The target is VapC, a bacterial ribonuclease from a family best known as the toxins of toxin–antitoxin systems. The site of interest brings together the start of the chain, a helical stretch and a strand near the C-terminus, along with neighbouring loops.

The target sequence, which may be one domain of the protein: MRWAILDTNVYIGHWERRLYEATLTAVRQAFVVRHSAVVLSELRRGARTREARRLVEALAQRAATPWEPNAEDWWQAGRLIRTIGDASGWDTSKRRDFQNDALIALTARRHGATVVTANSRDFGLLARELDIAVLPV

The binder is a 118-residue nanobody, which starts as: QVKLEESGGGLVQAGGSLRLSCAASGSISSIVIMGWFRQAPGKEREFVADIFFLGSKTYYADSVKGRFTIYRDNYKNTVYLQMNSLKPEDTAVYYCNAFSLGEARQYWGQGTQVTVSS

Backbone model:
Amino acid sequence: MRWAILDTNVYIGHWERRLYEATLTAVRQAFVVRHSAVVLSELRRGARTREARRLVEALAQRAATPWEPNAEDWWQAGRLIRTIGDASGWDTSKRRDFQNDALIALTARRHGATVVTANSRDFGLLARELDIAVLPV
Amino acid sequence: QVKLEESGGGLVQAGGSLRLSCAASGSISSIVIMGWFRQAPGKEREFVADIFFLGSKTYYADSVKGRFTIYRDNYKNTVYLQMNSLKPEDTAVYYCNAFSLGEARQYWGQGTQVTVSS
Repeated sequence: MRWAILDTNVYIGHWERRLYEATLTAVRQAFVVRHSAVVLSELRRGARTREARRLVEALAQRAATPWEPNAEDWWQAGRLIRTIGDASGWDTSKRRDFQNDALIALTARRHGATVVTANSRDFGLLARELDIAVLPV
Repeated sequence: QVKLEESGGGLVQAGGSLRLSCAASGSISSIVIMGWFRQAPGKEREFVADIFFLGSKTYYADSVKGRFTIYRDNYKNTVYLQMNSLKPEDTAVYYCNAFSLGEARQYWGQGTQVTVSS
């Protein structure tokens, strides 16, 4: 199966600013889109308006079986953050903020999925360490 | 516009090998993925293999892992599918596919028939 996961900022950019419409249409035609539990959690955390909450709830209802990190993904996320953070000179705050991206990437690798992202810098760093495909929007 | 031209299909005995080729022409600078799908009579088109142009990451359907290899010749804008240890179940029309990020669309070839006899 040709699978893709969309990262959080792809949903946000599309919903709030109508970004990425042509690319997302093409992705939906060329891939089967699966949903990351980490992405759903981030969307829910950031949904502060009634309309944003409605959009997130509707997405969660359609995402009946989201993909979640397993224990090995969590374990490897720590190694990735240390490795990339040490090479990049990151402080504690950036290392903490990178954890969800690491978990999304590790989940995608385990399922053989492409990551569709608006943050090609961070997912580019992950793709150098992991054997995953990244498609920037 | 991108044009995809497949070649290399044919009739082969079980256990044999074939190599499919897909040559891309036209406005190919925006292509980021090329791959192969197949469709057997009475079945839905199914994914076979992908190659991503950035990083050369490859993906395979479980049914072909270890037997098929997708690879690219950058000089000829051509993607190949080496098919080894062919089985009658591999009999299908094989379609080349390309995903163009800059044009936000995909392209299909016309297909090439692969027939694996007992």

Residues are numbered sequentially along each chain, not by an antibody scheme. Every structure and outcome here comes from computer prediction, with nothing measured at the bench. Each variant is built on and compared with the reference, meaning the best design so far.

In the starting model, the nanobody's CDR2 lies against the target's Asp131 and Ala133, while CDR3 reaches Ala22, Ala26, Ala30, Leu135 and Pro136. The target's Arg2 meets the binder's Phe37, Asp50 and Asn97.

The first variant, Leu101Val in CDR3, is expected to reduce affinity. Leucine rests against the target's Pro136, whereas valine touches Leu135 instead. Both are hydrophobic, so the shorter side chain may simply lack the reach to cover the proline.

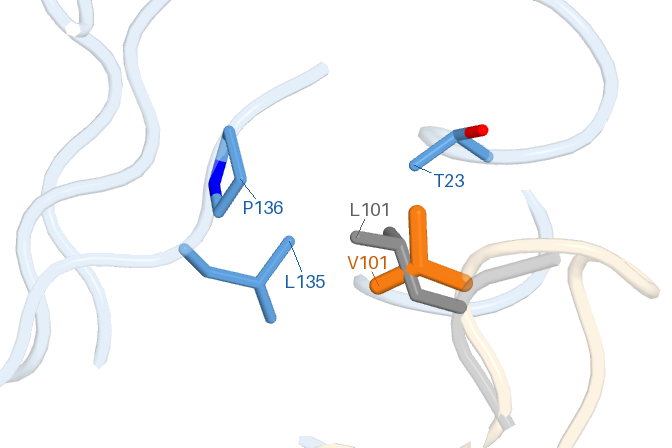
Leu101Val near the target's Leu135 and Pro136, with the old side chain in gray, the new one in orange and target residues in blue. Only one of the repeated predictions is pictured each time, with dashes for its possible hydrogen bonds; only those that persist from model to model count as bonds in the text.

Asp50Leu, in CDR2, is expected to reduce affinity sharply. The aspartate forms a salt bridge with the target's Arg2, and with leucine there the model cannot place the nanobody reliably. A hydrocarbon side chain offers the arginine neither an opposite charge nor a hydrogen bond, which likely explains the loss.

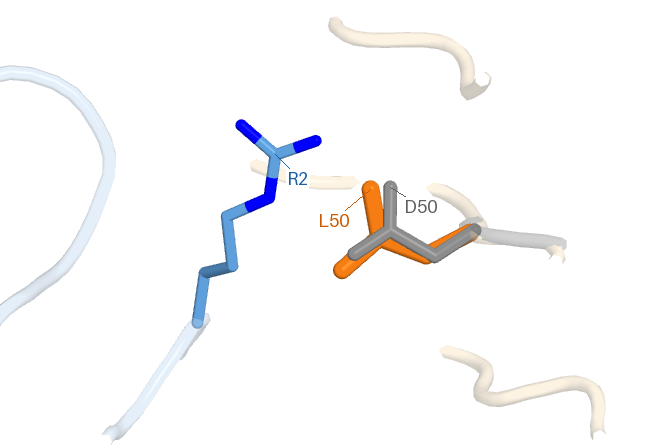
Asp50Leu beside the target's Arg2, with the variant laid onto the reference pose.

With Gly55Gln, also in CDR2, affinity is expected to rise. Glycine has no lasting contact with the target, but glutamine lies against Ala133 and Val134 and hydrogen-bonds to the Val134 backbone. A long side chain ending in an amide seems well suited to reaching the polar backbone of this strand. The binder's Phe52 also picks up the target's Phe31, and its Leu54 meets Pro136. This variant becomes the reference.

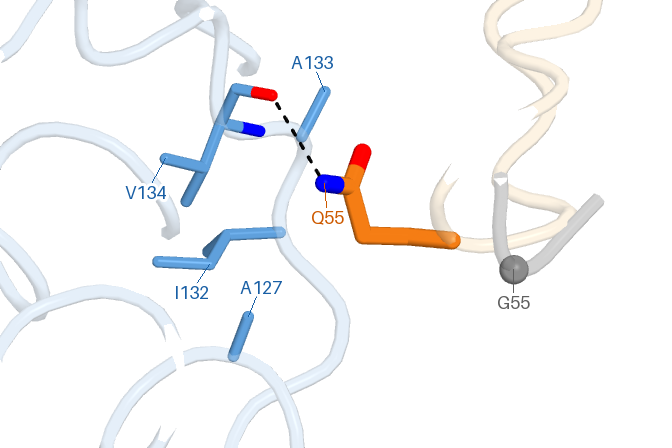
Gly55Gln beside the target's Ile132, Ala133 and Val134.

Pairing Asp50Asn with Phe99Thr in CDR3 is expected to reduce affinity greatly. No dependable complex emerges. Asparagine keeps the shape of aspartate but gives up the charge that pairs with the target's Arg2. Threonine is much smaller than the phenylalanine that covers the target's Ala26, Val27, Ala30 and Leu135. Either substitution could be responsible, or both.

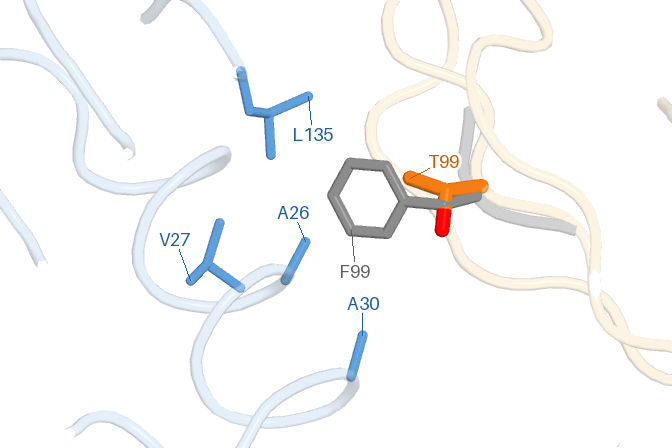
Phe99Thr near the target's Ala26, Val27, Ala30 and Leu135, overlaid on the reference pose.

Phe52Asn in CDR2, together with Gly102Ser in CDR3, is expected to enhance affinity. Phenylalanine touches the target's Phe31, Thr114 and Ala133, and asparagine keeps only Ala133. Neither glycine nor serine at 102 holds on to the target. Elsewhere, the binder's Phe47 gains contact with the target's Met1, and its Tyr59 with Ala113. Removing a bulky ring may let the surfaces settle closer, though the credit cannot be divided between the substitutions. Both pass into the reference.

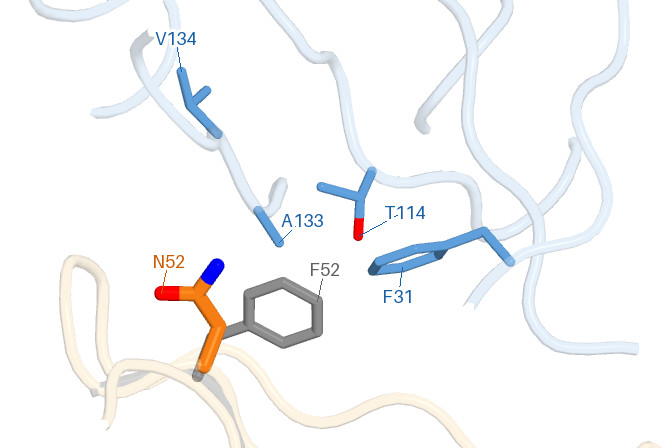
Phe52Asn with the target's Phe31, Thr114, Ala133 and Val134.

For Gln55Asn combined with Ala104Tyr in CDR3, a large drop in affinity is expected. The docking becomes uncertain. Asparagine is one carbon shorter than glutamine and may fall short of the target's Val134 backbone, while tyrosine may be too bulky where alanine sits against the target's Ala22. This variant cannot tell those explanations apart.

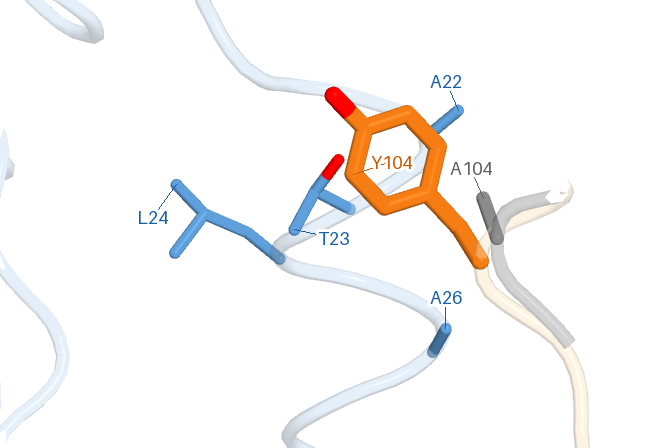
Ala104Tyr near the target's Ala22, Thr23 and Ala26, overlaid on the reference pose.

Asn97Leu, at the base of CDR3, is expected to reduce affinity steeply. Asparagine hydrogen-bonds to the target's Arg2. Leucine is similar in size but cannot accept that bond, and the model finds no convincing placement. The arginine appears to need a polar partner here too.

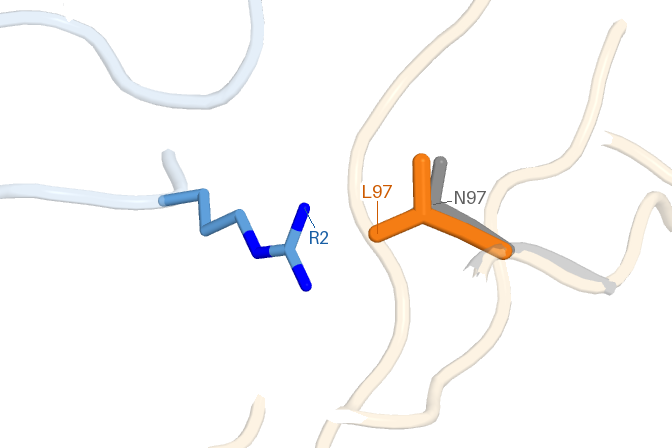
Asn97Leu beside the target's Arg2, overlaid on the reference pose.

At the same position, Asn97Gln is also expected to reduce affinity by a wide margin. Glutamine retains the amide, yet it has no consistent contact with the target, and the nanobody docks differently. Polarity alone therefore seems insufficient: the amide probably has to sit at asparagine's distance from the backbone to meet the target's Arg2.

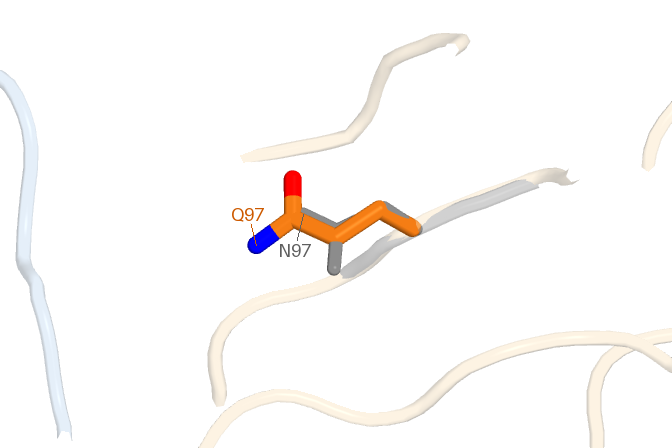
Asn97Gln with the reference binder laid onto the variant's pose, where no target residue is close enough to be drawn.

Ile33Leu, in CDR1, is expected to leave affinity about the same. Both side chains touch the target's Phe31, and leucine also reaches Arg2. Meanwhile, the target's Leu135 gains the binder's Val32 as a neighbour and loses Phe99. These shifts may roughly cancel, and the reference keeps isoleucine.

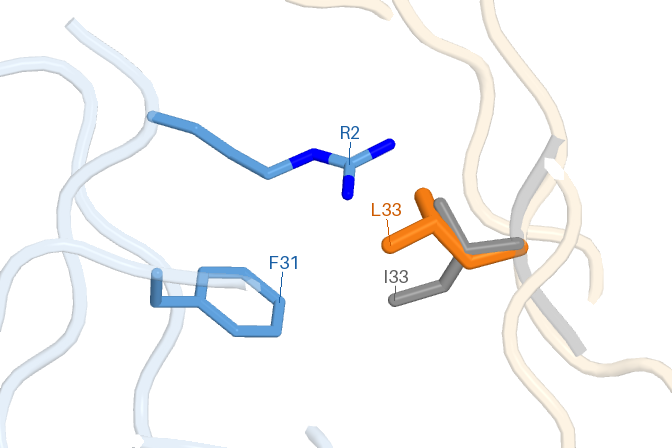
Ile33Leu with the target's Arg2 and Phe31.

Phe99Ala brings a large expected reduction in affinity. The ring spans the target's Ala26, Val27, Ala30 and Leu135, and trimming it to a methyl group leaves no trustworthy complex. With this substitution made alone, the inference is firmer that this hydrophobic patch needs a large side chain to cover it.

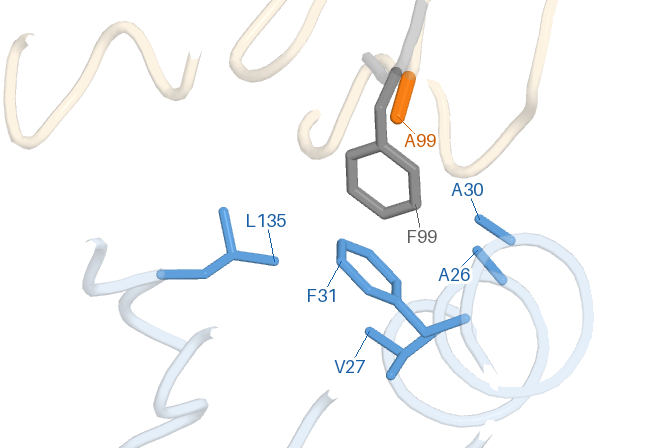
Phe99Ala near the target's Ala26, Val27, Ala30 and Leu135, overlaid on the reference pose.

Under Asp50Pro, affinity is expected to fall heavily. The model again fails to settle on a binding arrangement. Proline cannot form the salt bridge with the target's Arg2, and its ring may also distort the nanobody's own backbone.

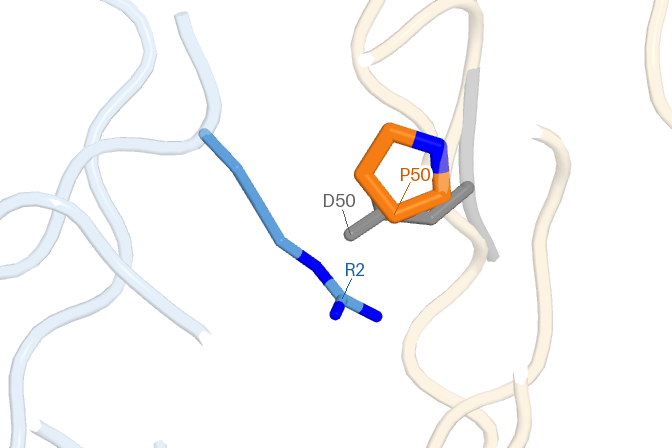
Asp50Pro beside the target's Arg2, overlaid on the reference pose.

The CDR2 pair Gln55His and Tyr59Trp is expected to reduce affinity severely. In the reference, Tyr59 lies against the target's Gly112, Ala113 and Ala133 and hydrogen-bonds to the backbone of both alanines, while Gln55 bonds to the Val134 backbone. The variant has no well-defined placement. Tryptophan is larger and lacks tyrosine's hydroxyl, and histidine is less flexible than glutamine, so either could upset these bonds.

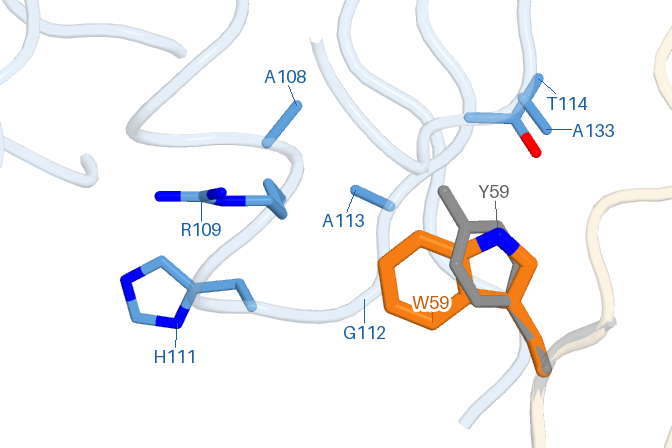
Tyr59Trp near the target's Gly112, Ala113, Thr114 and Ala133, overlaid on the reference pose.

Asp50Arg with Leu101Thr is expected to give far lower affinity. No reliable complex is predicted. Arginine puts a positive charge opposite the target's Arg2, where aspartate supplied a negative one. Threonine shortens a side chain that now covers the target's Leu135 and Pro136. Charge repulsion is a plausible cause, but the effects are not separated.

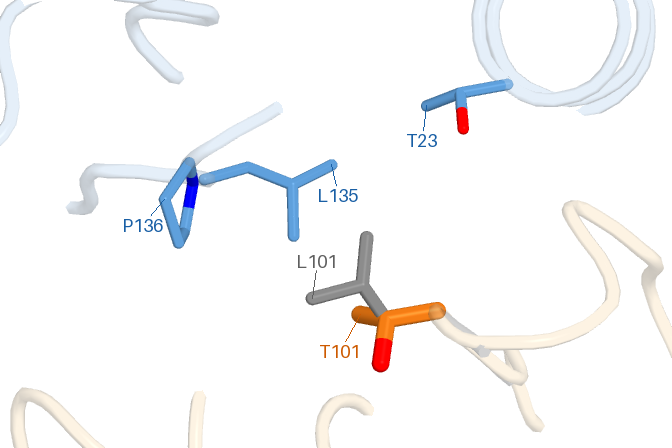
Leu101Thr near the target's Leu135 and Pro136, overlaid on the reference pose.

Lys57Ile, in CDR2, is expected to enhance affinity. Lysine lies along the target's Asp131, Ile132 and Ala133 and forms a salt bridge with Asp131. Isoleucine touches the same residues without the charge pair. A salt bridge can be worth little when water competes for both partners, and a compact hydrophobic side chain may fit this stretch better. Ile57 joins the reference.

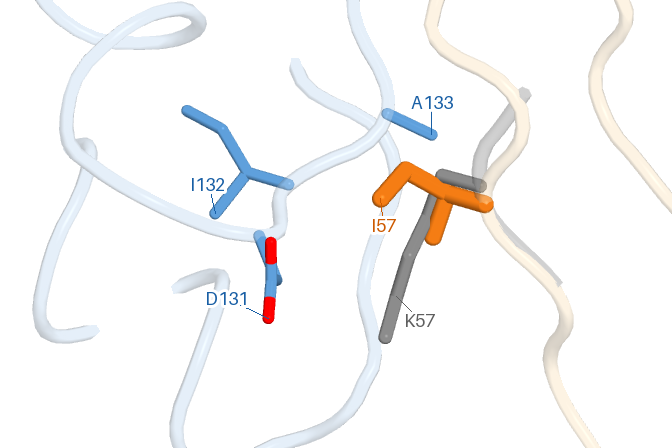
Lys57Ile against the target's Asp131, Ile132 and Ala133.

Ile57Thr is expected to reduce affinity strongly. Isoleucine's contacts with the target's Asp131, Ile132 and Ala133 give way to an uncertain docking. Threonine branches at the same carbon but is smaller and polar, suggesting that branching alone is not enough.

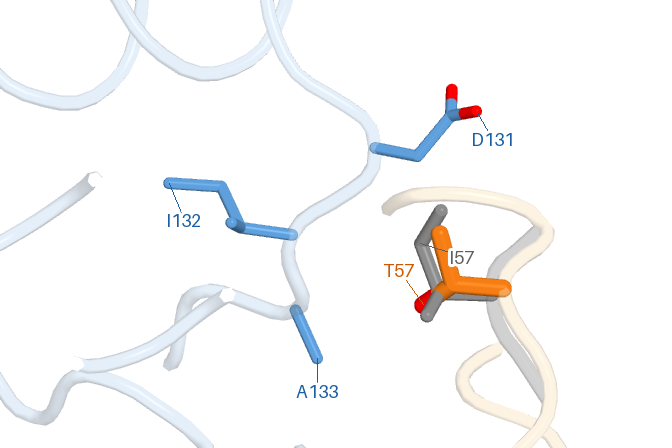
Ile57Thr near the target's Asp131, Ile132 and Ala133, overlaid on the reference pose.

With Ile57Leu, too, a large loss of affinity is expected. Leucine touches the same target residues as isoleucine, so its own contacts do not explain the result. Nearby, however, the binder's Asn52 loses the target's Ala133, and its Tyr59 loses both its contact and its backbone hydrogen bond with Ala113. Leucine's different shape may nudge CDR2 out of position.

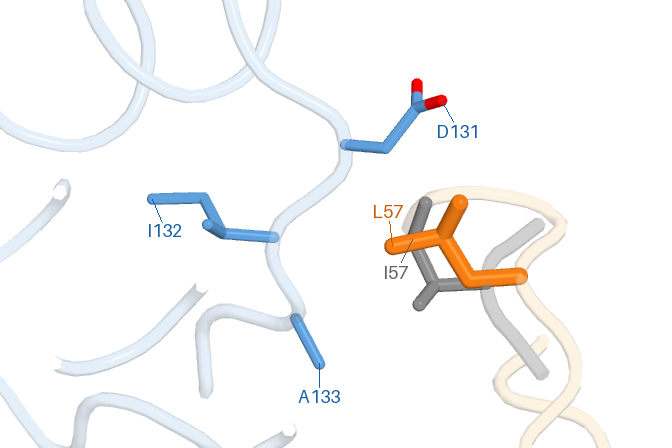
Ile57Leu against the target's Asp131, Ile132 and Ala133.

The best design overall carries Phe52Asn, Gly55Gln, Lys57Ile and Gly102Ser. Its interface is predicted with confidence, and its expected affinity is far higher than that of the starting nanobody.

Its sequence is: QVKLEESGGGLVQAGGSLRLSCAASGSISSIVIMGWFRQAPGKEREFVADINFLQSITYYADSVKGRFTIYRDNYKNTVYLQMNSLKPEDTAVYYCNAFSLSEARQYWGQGTQVTVSS

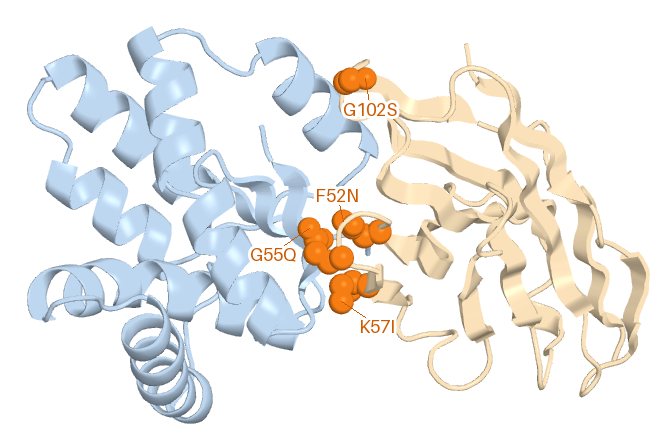
The final complex, with the target in pale blue, the binder in pale orange and the side chains that differ from the start as orange spheres.

For this target, the predictions favor a binder that meets Arg2 with a negative charge, from Asp50, and a short amide, from Asn97. Along the target's strand, they favor Gln55 reaching the Val134 backbone and isoleucine in particular at binder position 57. The binder's Tyr59 supplies further backbone hydrogen bonds, though it is never changed alone. On the hydrophobic side, the large ring of Phe99 suits the target's Ala26, Val27 and Ala30, and Leu101 suits Pro136. Binder position 33 accepts isoleucine or leucine, while Asn52 and Ser102 are supported only as a pair.

The changes to avoid, by these predictions, are removing the charge at binder position 50, lengthening the amide or making it nonpolar at 97, and shrinking the side chains at 99 or 101. Even similar residues need care, since glutamine for Asn97 and leucine for Ile57 are both expected to cost a great deal of affinity.